# Fitting an antibody to a C-type lysozyme inhibitor domain

A surface that mixes hydrophobic side chains with charged ones poses a chemical problem: a binder must cover the former without stripping water from the latter and leaving them unpaired. Such a site lay on a C-type lysozyme inhibitor domain-containing protein from Alphaproteobacteria, and the binder was an antibody Fv.

Target sequence: MAPLALSACASTQTVLSRPATEVYRTDLSVNKVAFCLANKNNVAVLDQDDGAKIVLLKNGYRAVSKAFTIYPDGRGSRVEVRDGFKTLGGIWKQCVLPARGA

Starting design: VH: QVQLVQSGAEVKKPGASVKVSCKASGYTFTNYNIHWVRQAPGQGLEWVGWIEPLFGIRFYAQKFRGRVTMTRDTSISTAYMELSRLRSDDTAVYYCARESDDGYEDALAYWGRGTLVTVSS VL: QAVLTQPPSVSGAPGQRVTISCTGSSSNNLGGNYVHWYQQLPGTAPKLLIYGNNKRASGVPDRFSGSKSGTSASLAITGLQAEDEADYYCQSDDDGFTSAVFGGGTQLTVL

Structure prediction before any mutation:
Amino acid sequence: MAPLALSACASTQTVLSRPATEVYRTDLSVNKVAFCLANKNNVAVLDQDDGAKIVLLKNGYRAVSKAFTIYPDGRGSRVEVRDGFKTLGGIWKQCVLPARGA
Amino acid sequence: QVQLVQSGAEVKKPGASVKVSCKASGYTFTNYNIHWVRQAPGQGLEWVGWIEPLFGIRFYAQKFRGRVTMTRDTSISTAYMELSRLRSDDTAVYYCARESDDGYEDALAYWGRGTLVTVSS
Amino acid sequence: QAVLTQPPSVSGAPGQRVTISCTGSSSNNLGGNYVHWYQQLPGTAPKLLIYGNNKRASGVPDRFSGSKSGTSASLAITGLQAEDEADYYCQSDDDGFTSAVFGGGTQLTVL
Repeated sequence: MAPLALSACASTQTVLSRPATEVYRTDLSVNKVAFCLANKNNVAVLDQDDGAKIVLLKNGYRAVSKAFTIYPDGRGSRVEVRDGFKTLGGIWKQCVLPARGA
Repeated sequence: QVQLVQSGAEVKKPGASVKVSCKASGYTFTNYNIHWVRQAPGQGLEWVGWIEPLFGIRFYAQKFRGRVTMTRDTSISTAYMELSRLRSDDTAVYYCARESDDGYEDALAYWGRGTLVTVSS
Repeated sequence: QAVLTQPPSVSGAPGQRVTISCTGSSSNNLGGNYVHWYQQLPGTAPKLLIYGNNKRASGVPDRFSGSKSGTSASLAITGLQAEDEADYYCQSDDDGFTSAVFGGGTQLTVL
């Protein structure tokens, strides 16, 4: 097993260092967005400074396929999405829609 | 050579808080997670949580959520664990440990010598 | 919450071989997770012995070895020496590779 090669390409730090590929705004709270993402994908919610939350979708080799950083934005949230690698989708858009543009 | 130097022993009363420090040297501090592991007298190892120091990302064992806060100061390569609302069963040696160099993130290759926290009335 | 089960104690005479088991539970059966092993000498911090199921940490003698098969992992110590008398812990991931869990520990006595 070569965890270094997978870690270098799609580690948490590597993916979070990339520019966001999509940004969403919602009137759902940070906790509600984070819980929705974590529950639908059976993953944990991670804490960050300033009240932000992070949700990581990982494959079976622990490589990050998508990362979500959920920031407070008034009473709602701003969600930055970062891709570790291209995926066919995922069960996440319903957690950040329908508040697009709010 | 990687070293983790921890703060000295603490004696606390129930209800107080304690903050243990873990100063790292011999490597780039922000590249590796720091885990906290405790061991009550005569007992086994109990994982408390980790902090990722580049982005300040944290994850805590469920038992400690709401009472533990892990922080770091990257300017002095130091990680901290603060445990609040202390109880007598929080009496333990608290270790900081760094993940391995080999990409096994949960393998704890380097350990501090531990900080005894005693909670007594 | 996952539980890793180890025997509370094992013993052996100098020169003998002993094994220490680490068995997962229904919530963490060790199937996809790496297992790591630690030695804790009295009064000291734990020391990583084995990581990634079977890789020896730096400075660990080759008489220590690890293996994993299905839902169980094992630490083997051959040529048992008096200084091997210590507590031994297995450790693995829990819940989506985010947390860690330790076994309850095994006290090795050298007779």

Every structure and every effect on binding described here came from computation rather than experiment. Antibody residues carry the prefix H: (heavy) or L: (light), target residues carry none, and numbering is sequential along each chain. Each mutant was made from, and compared with, the best design so far, called the working design. Only improvements were carried forward.

## H:I57→N

H:I57, in CDR-H2, rested against the strand residues L46 and I54. Our model suggested that asparagine here severely hindered recognition of the target. No reliable pose emerged, plausibly because a polar amide was a poor partner for these hydrocarbon side chains.

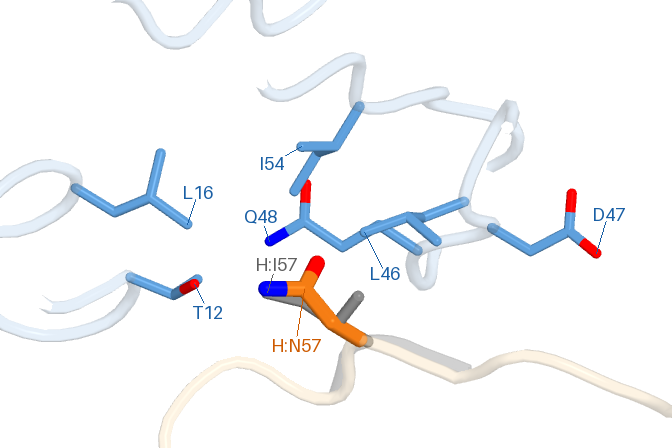
H:I57→N overlaid on the earlier pose near L46 and I54, with the old side chain gray, the new one orange and target residues blue. Dashes in these pictures mark polar contacts in a single prediction; the description keeps to bonds found in a majority of the models.

## L:T98→V

L:T98, in CDR-L3, touched A44. The valine mutant was expected to bind more tightly, and it became the working design. Valine lay against L46, while L:F97 gained contact with K58 and H:D106 lost its salt bridge to R62. Exchanging a hydroxyl for a methyl probably suited the nonpolar surroundings.

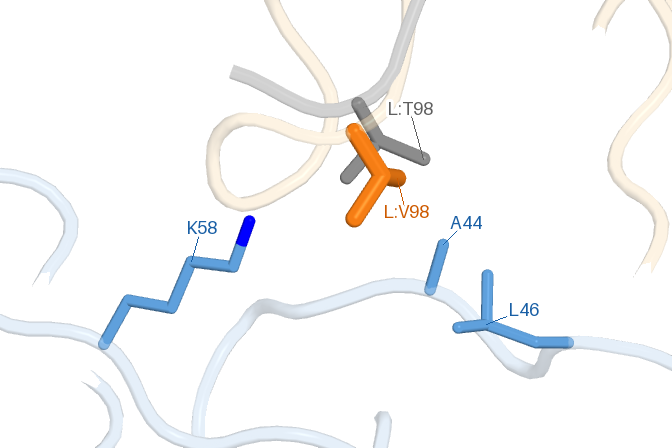
L:T98→V with A44, L46 and K58.

## H:F55→Y

H:F55, in CDR-H2, contacted the helical residues L16 and S17, and its backbone hydrogen-bonded to Q48. Predicted binding by the tyrosine mutant trailed that of the working design. The S17 contact disappeared, although the others persisted and H:I57 reached Q48. The added hydroxyl may have fitted poorly against the helix.

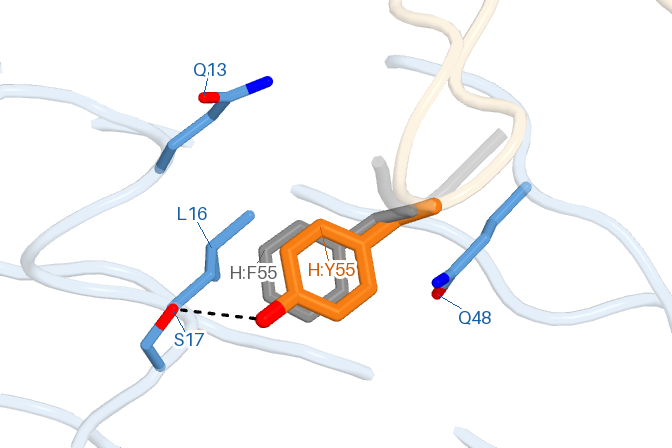
H:F55→Y with Q13, L16, S17 and Q48.

## H:W50→M + H:R58→N

In CDR-H2, H:W50 leaned on L46, while H:R58 made a backbone-to-backbone hydrogen bond with D47 and a salt bridge with D49. The model suggested that these edits together greatly weakened recognition. The mutant could not be placed with confidence. Smaller side chains may have undermined the grip on the strand, but neither edit was tested alone.

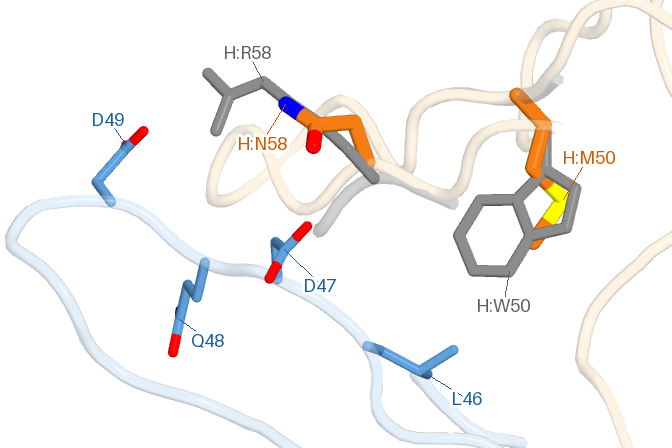
H:W50→M + H:R58→N overlaid on the earlier pose beside L46, D47, Q48 and D49.

## H:L54→I

H:L54, in CDR-H2, lay against the helical residue Q13. The isoleucine mutant was expected to bind less tightly than the working design. It still touched Q13, so the contacts did not explain the loss, though branching nearer the backbone might have strained the loop.

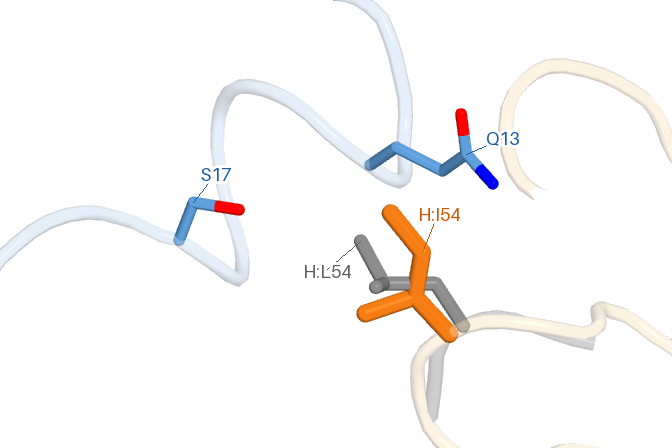
H:L54→I with Q13 and S17.

## L:V98→Y

L:V98 contacted L46. Computed binding by the tyrosine mutant resembled that of the working design, so valine stayed. The ring spanned A44, L46 and L56, but the H:E105 salt bridge to K58 vanished, as did the contacts of L:Y34 with R62 and L:F97 with K58. Losses elsewhere apparently offset the broader packing.

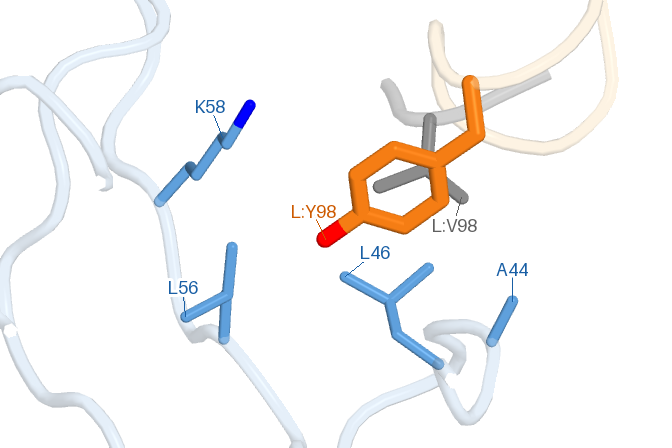
L:V98→Y with A44, L46, L56 and K58.

## H:R58→F

H:R58 paired its backbone with D47 and its charge with D49. Our model suggested that phenylalanine enhanced recognition, and the edit was kept. The backbone bond survived, and the ring lay against D47 and D49. H:G56 gained a backbone-to-backbone hydrogen bond with D49 and H:I57 met Q48, although H:F55 lost its bond to Q48. Closer pairing along the strand probably outweighed the salt bridge, an interaction often worth little when exposed to water.

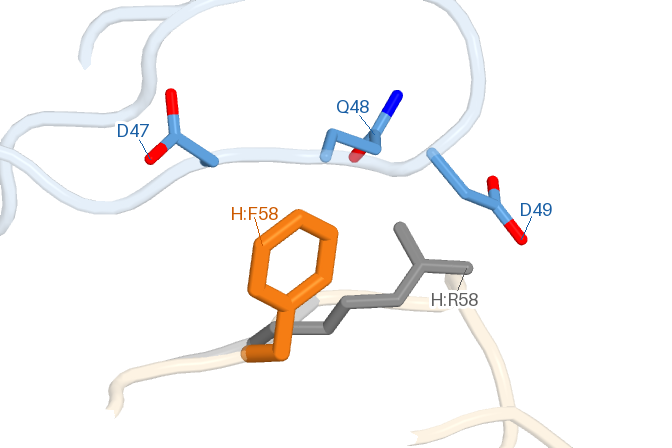
H:R58→F with D47, Q48 and D49.

## H:F58→V

The ring of H:F58 covered D47 and D49. The valine mutant was expected to bind far less tightly than the working design. It kept the backbone bond and packing with D47 but lost D49, and the pose shifted. Valine was probably too short to span this stretch.

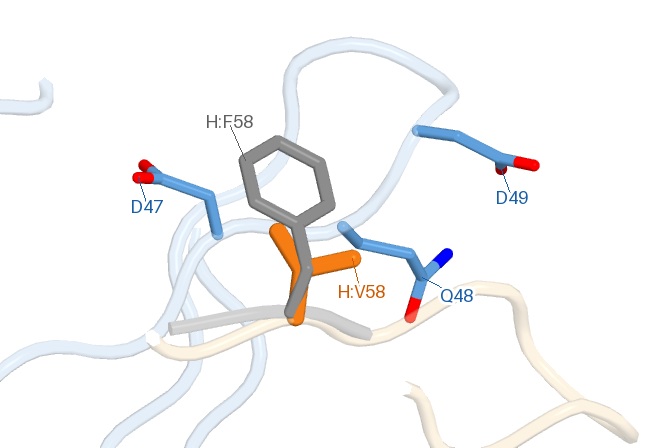
H:F58→V with D47, Q48 and D49.

## H:D102→W

H:D102, in CDR-H3, touched L4 near the target's N-terminus. Predicted binding with tryptophan matched that of the working design, and aspartate stayed. The indole found no lasting partner, suggesting that this position contributed little.

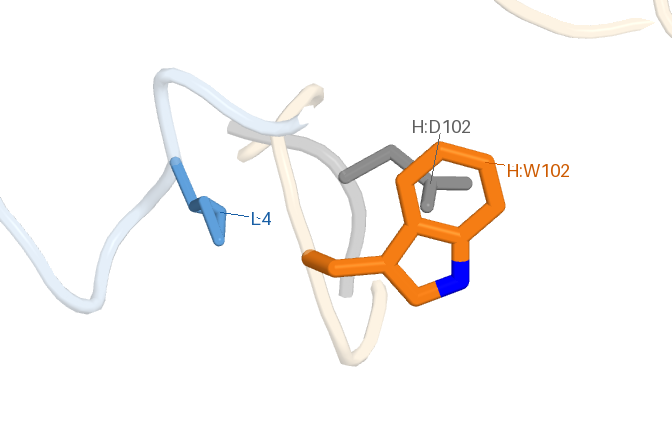
H:D102→W with target residue L4.

## H:I57→L

H:I57 now sat among L46, Q48 and I54. The model indicated that leucine hindered recognition. It retained Q48 and I54 but lost L46. Taken with the asparagine result, this implied that the position needed a particular shape as well as hydrophobicity.

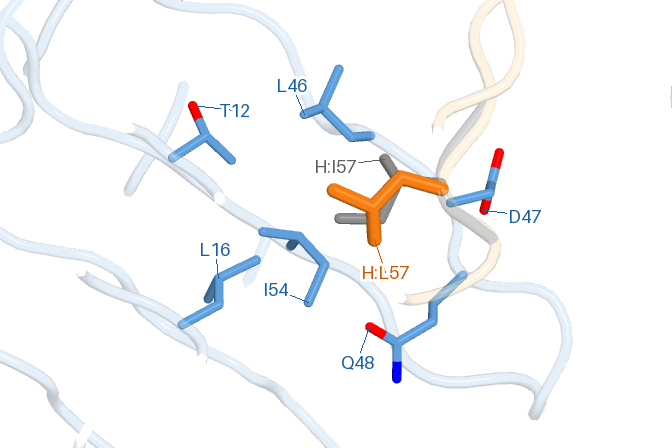
H:I57→L with L46, Q48 and I54.

## H:Y32→N + H:D106→G

H:Y32, in CDR-H1, only grazed Q13, while H:D106, in CDR-H3, was again modelled in a salt bridge with R62. The double mutant was expected to bind more tightly, and both edits entered the working design. Neither new residue held a persistent target contact, leaving the gain unexplained. Glycine may have relaxed the loop, but the two effects were not separated.

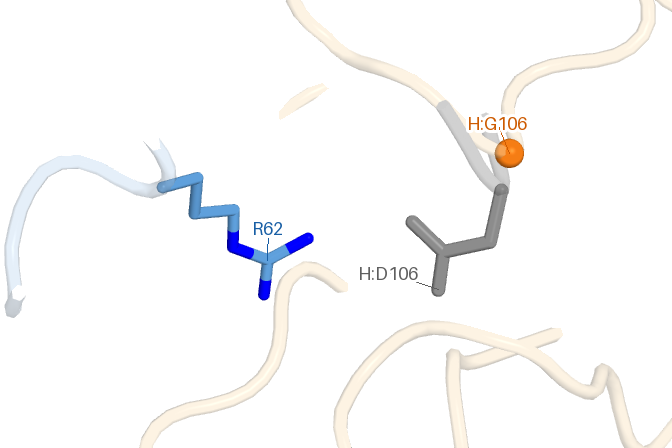
H:D106→G with R62.

## L:A57→P

L:A57, in CDR-L2, had no regular partner on the target. Computed binding with proline resembled that of the working design, and the edit was dropped. Proline likewise made no lasting contact, presumably lying too far away to matter.

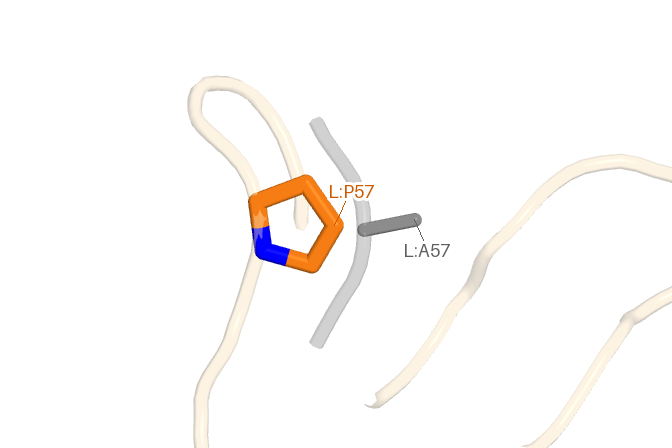
L:A57→P, with no target residue near enough to draw.

## H:L54→H + H:E105→Y + L:Y34→D

H:L54 touched Q13, H:E105 in CDR-H3 formed a salt bridge with K58, and L:Y34 in CDR-L1 rested on R62. Our model suggested that the combination strongly hindered recognition. Histidine still met Q13 and the backbone of H:Y105 hydrogen-bonded to R62, but the K58 bridge was gone and L:D34 was disengaged. Either loss could have contributed, as could the more polar residue beside Q13.

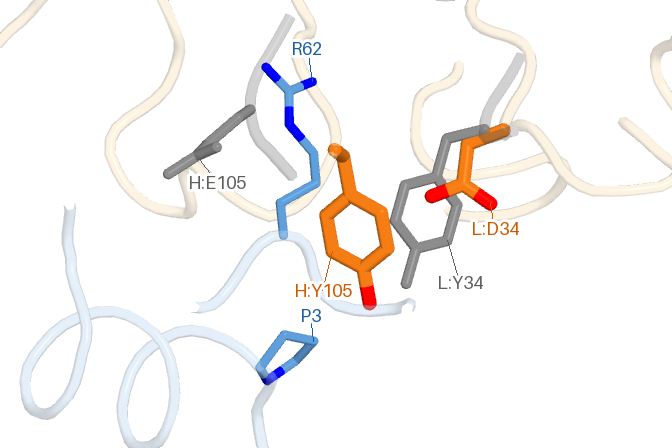
H:E105→Y + L:Y34→D near P3 and R62, with the earlier binder overlaid on the new pose.

## H:A107→L + L:G96→K + L:F97→H

H:A107 in CDR-H3 and L:G96 in CDR-L3 lacked stable target contacts, whereas L:F97 lay against R62. The triple mutant was expected to bind more tightly, and it became the working design.

Lysine stretched along N42, V43 and A44, histidine stayed against R62, and leucine found no partner. H:E105 gained a salt bridge to R62 as L:D93 lost its own. L:Y34 exchanged its R62 contact for a hydrogen bond to the M1 backbone, and L:V98 left L46. The surface covered by lysine's long chain offered one plausible explanation, but the gain belonged to the edits as a group.

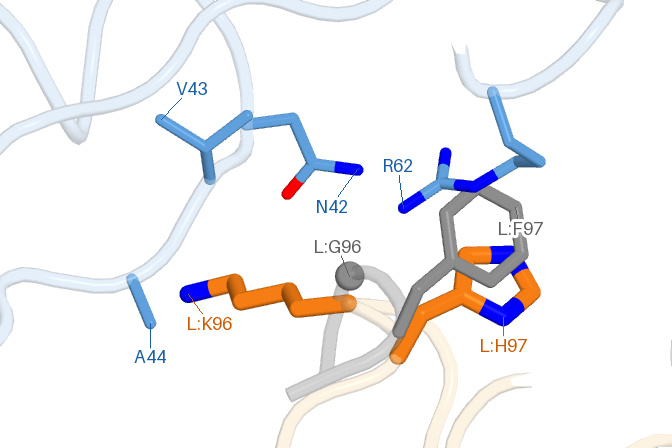
L:G96→K + L:F97→H with N42, V43, A44 and R62.

## H:Y104→R

H:Y104, in CDR-H3, rested on P3. Predicted binding by the arginine mutant fell behind that of the working design. Arginine settled on no target residue, and L:Y34 lost its bond to M1. Aromatic rings stack well against proline, a role that a flexible cation probably could not fill.

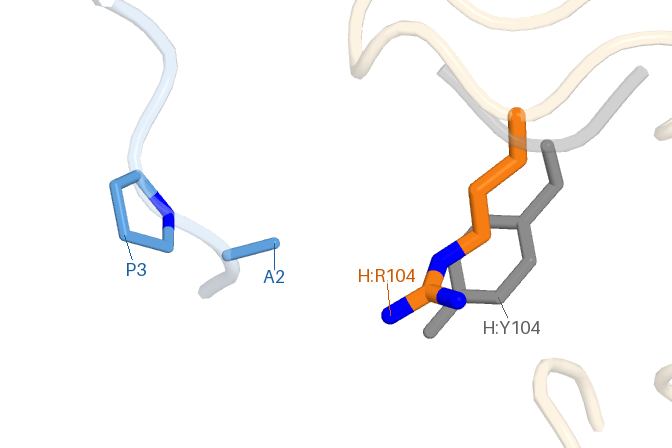
H:Y104→R with A2 and P3.

## H:F58→T + H:E105→I

H:F58 lay across D47, Q48 and D49 with its backbone bonded to D47, and H:E105 bridged to K58 and R62. The model suggested that these edits sharply impaired recognition. No trustworthy pose was found. Losing the ring and the charge probably weakened separate parts of the interface, in unknown proportions.

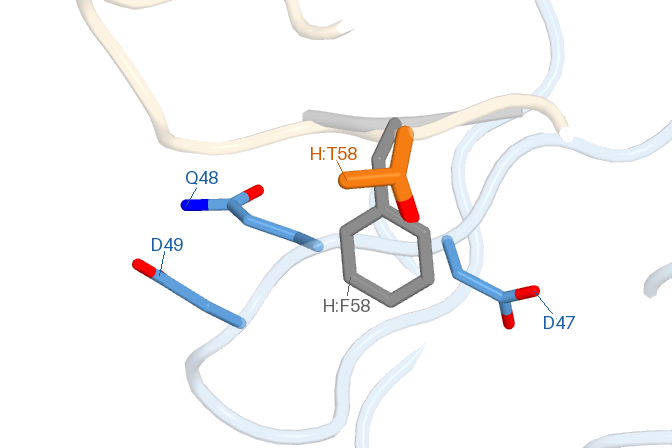
H:F58→T overlaid on the earlier pose beside D47, Q48 and D49.

## H:F58→R + L:K96→G

These edits restored starting residues where H:F58 covered D47 to D49 and L:K96 covered N42 to A44. The mutant was expected to bind far less tightly than the working design. Arginine kept the D47 backbone bond and regained the D49 salt bridge, while R62 gained a bridge from L:D93 and a hydrogen bond from L:H97. However, glycine held no contact, H:G56 lost its bond to D49, and H:I57 left Q48. The added polar interactions apparently could not replace packing and backbone pairing.

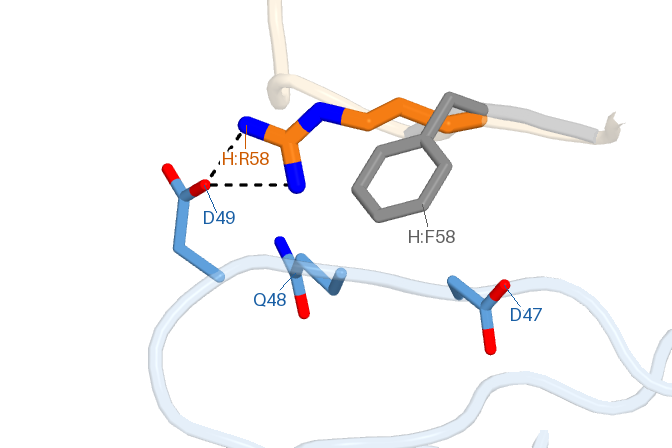
H:F58→R with D47, Q48 and D49.

## H:I57→L + L:K96→G

H:I57 contacted L46, Q48 and I54, while L:K96 ran along N42 to A44. Computed binding by this mutant trailed that of the working design. Leucine traded L46 for L16, and glycine gave up the lysine contacts, although L:D93 regained R62 and L:V98 regained L46. Because H:I57→L alone had already been unfavorable, the cost of removing lysine remained uncertain.

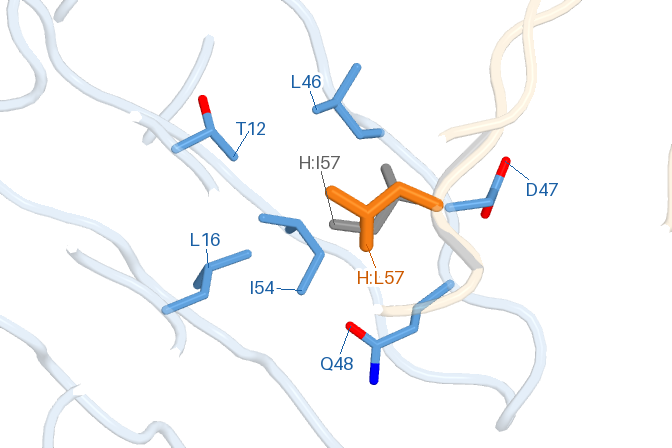
H:I57→L with L16, L46, Q48 and I54.

## The combined edits

The best design carried H:Y32→N + H:R58→F + H:D106→G + H:A107→L + L:G96→K + L:F97→H + L:T98→V. It was predicted to bind far better than the start, and its interface was modelled with confidence.

Final design: VH: QVQLVQSGAEVKKPGASVKVSCKASGYTFTNNNIHWVRQAPGQGLEWVGWIEPLFGIFFYAQKFRGRVTMTRDTSISTAYMELSRLRSDDTAVYYCARESDDGYEGLLAYWGRGTLVTVSS VL: QAVLTQPPSVSGAPGQRVTISCTGSSSNNLGGNYVHWYQQLPGTAPKLLIYGNNKRASGVPDRFSGSKSGTSASLAITGLQAEDEADYYCQSDDDKHVSAVFGGGTQLTVL

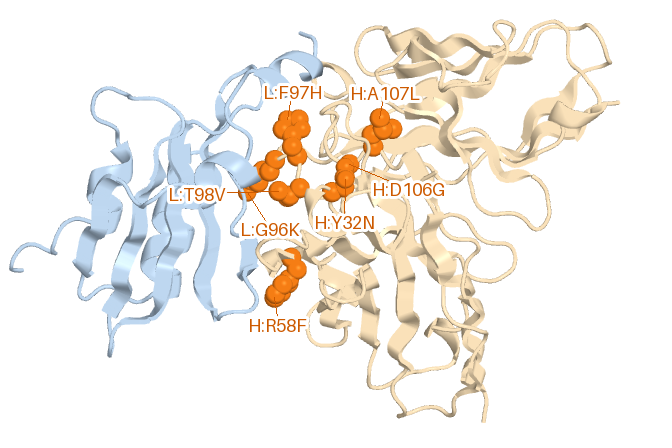
The final complex, with the target pale blue, the binder pale orange and side chains that differ from the start as orange spheres.

## What the target wanted from a binder

The predictions favored a CDR-H2 that paired its backbone with D47 and D49 and surrounded L46 with the hydrophobic side chains of H:W50, H:I57 and H:F59. Among the residues tried, they preferred isoleucine at H:57, a broad phenylalanine ring at H:58, and H:L54 and H:F55 against the helical residues Q13, L16 and S17.

Around this core, they favored an aromatic H:Y104 on P3 and valine or tyrosine over threonine at L:98. An acidic H:E105 facing K58 and R62 and a long L:K96 along N42 to A44 also belonged to the preferred interface, although they were tested only alongside other edits.

The changes to avoid were a polar residue at H:57, a short one at H:58, and even conservative swaps at H:54, H:55 and H:57. Salt bridges were not worth preserving at any price, since predicted binding improved several times as one was lost.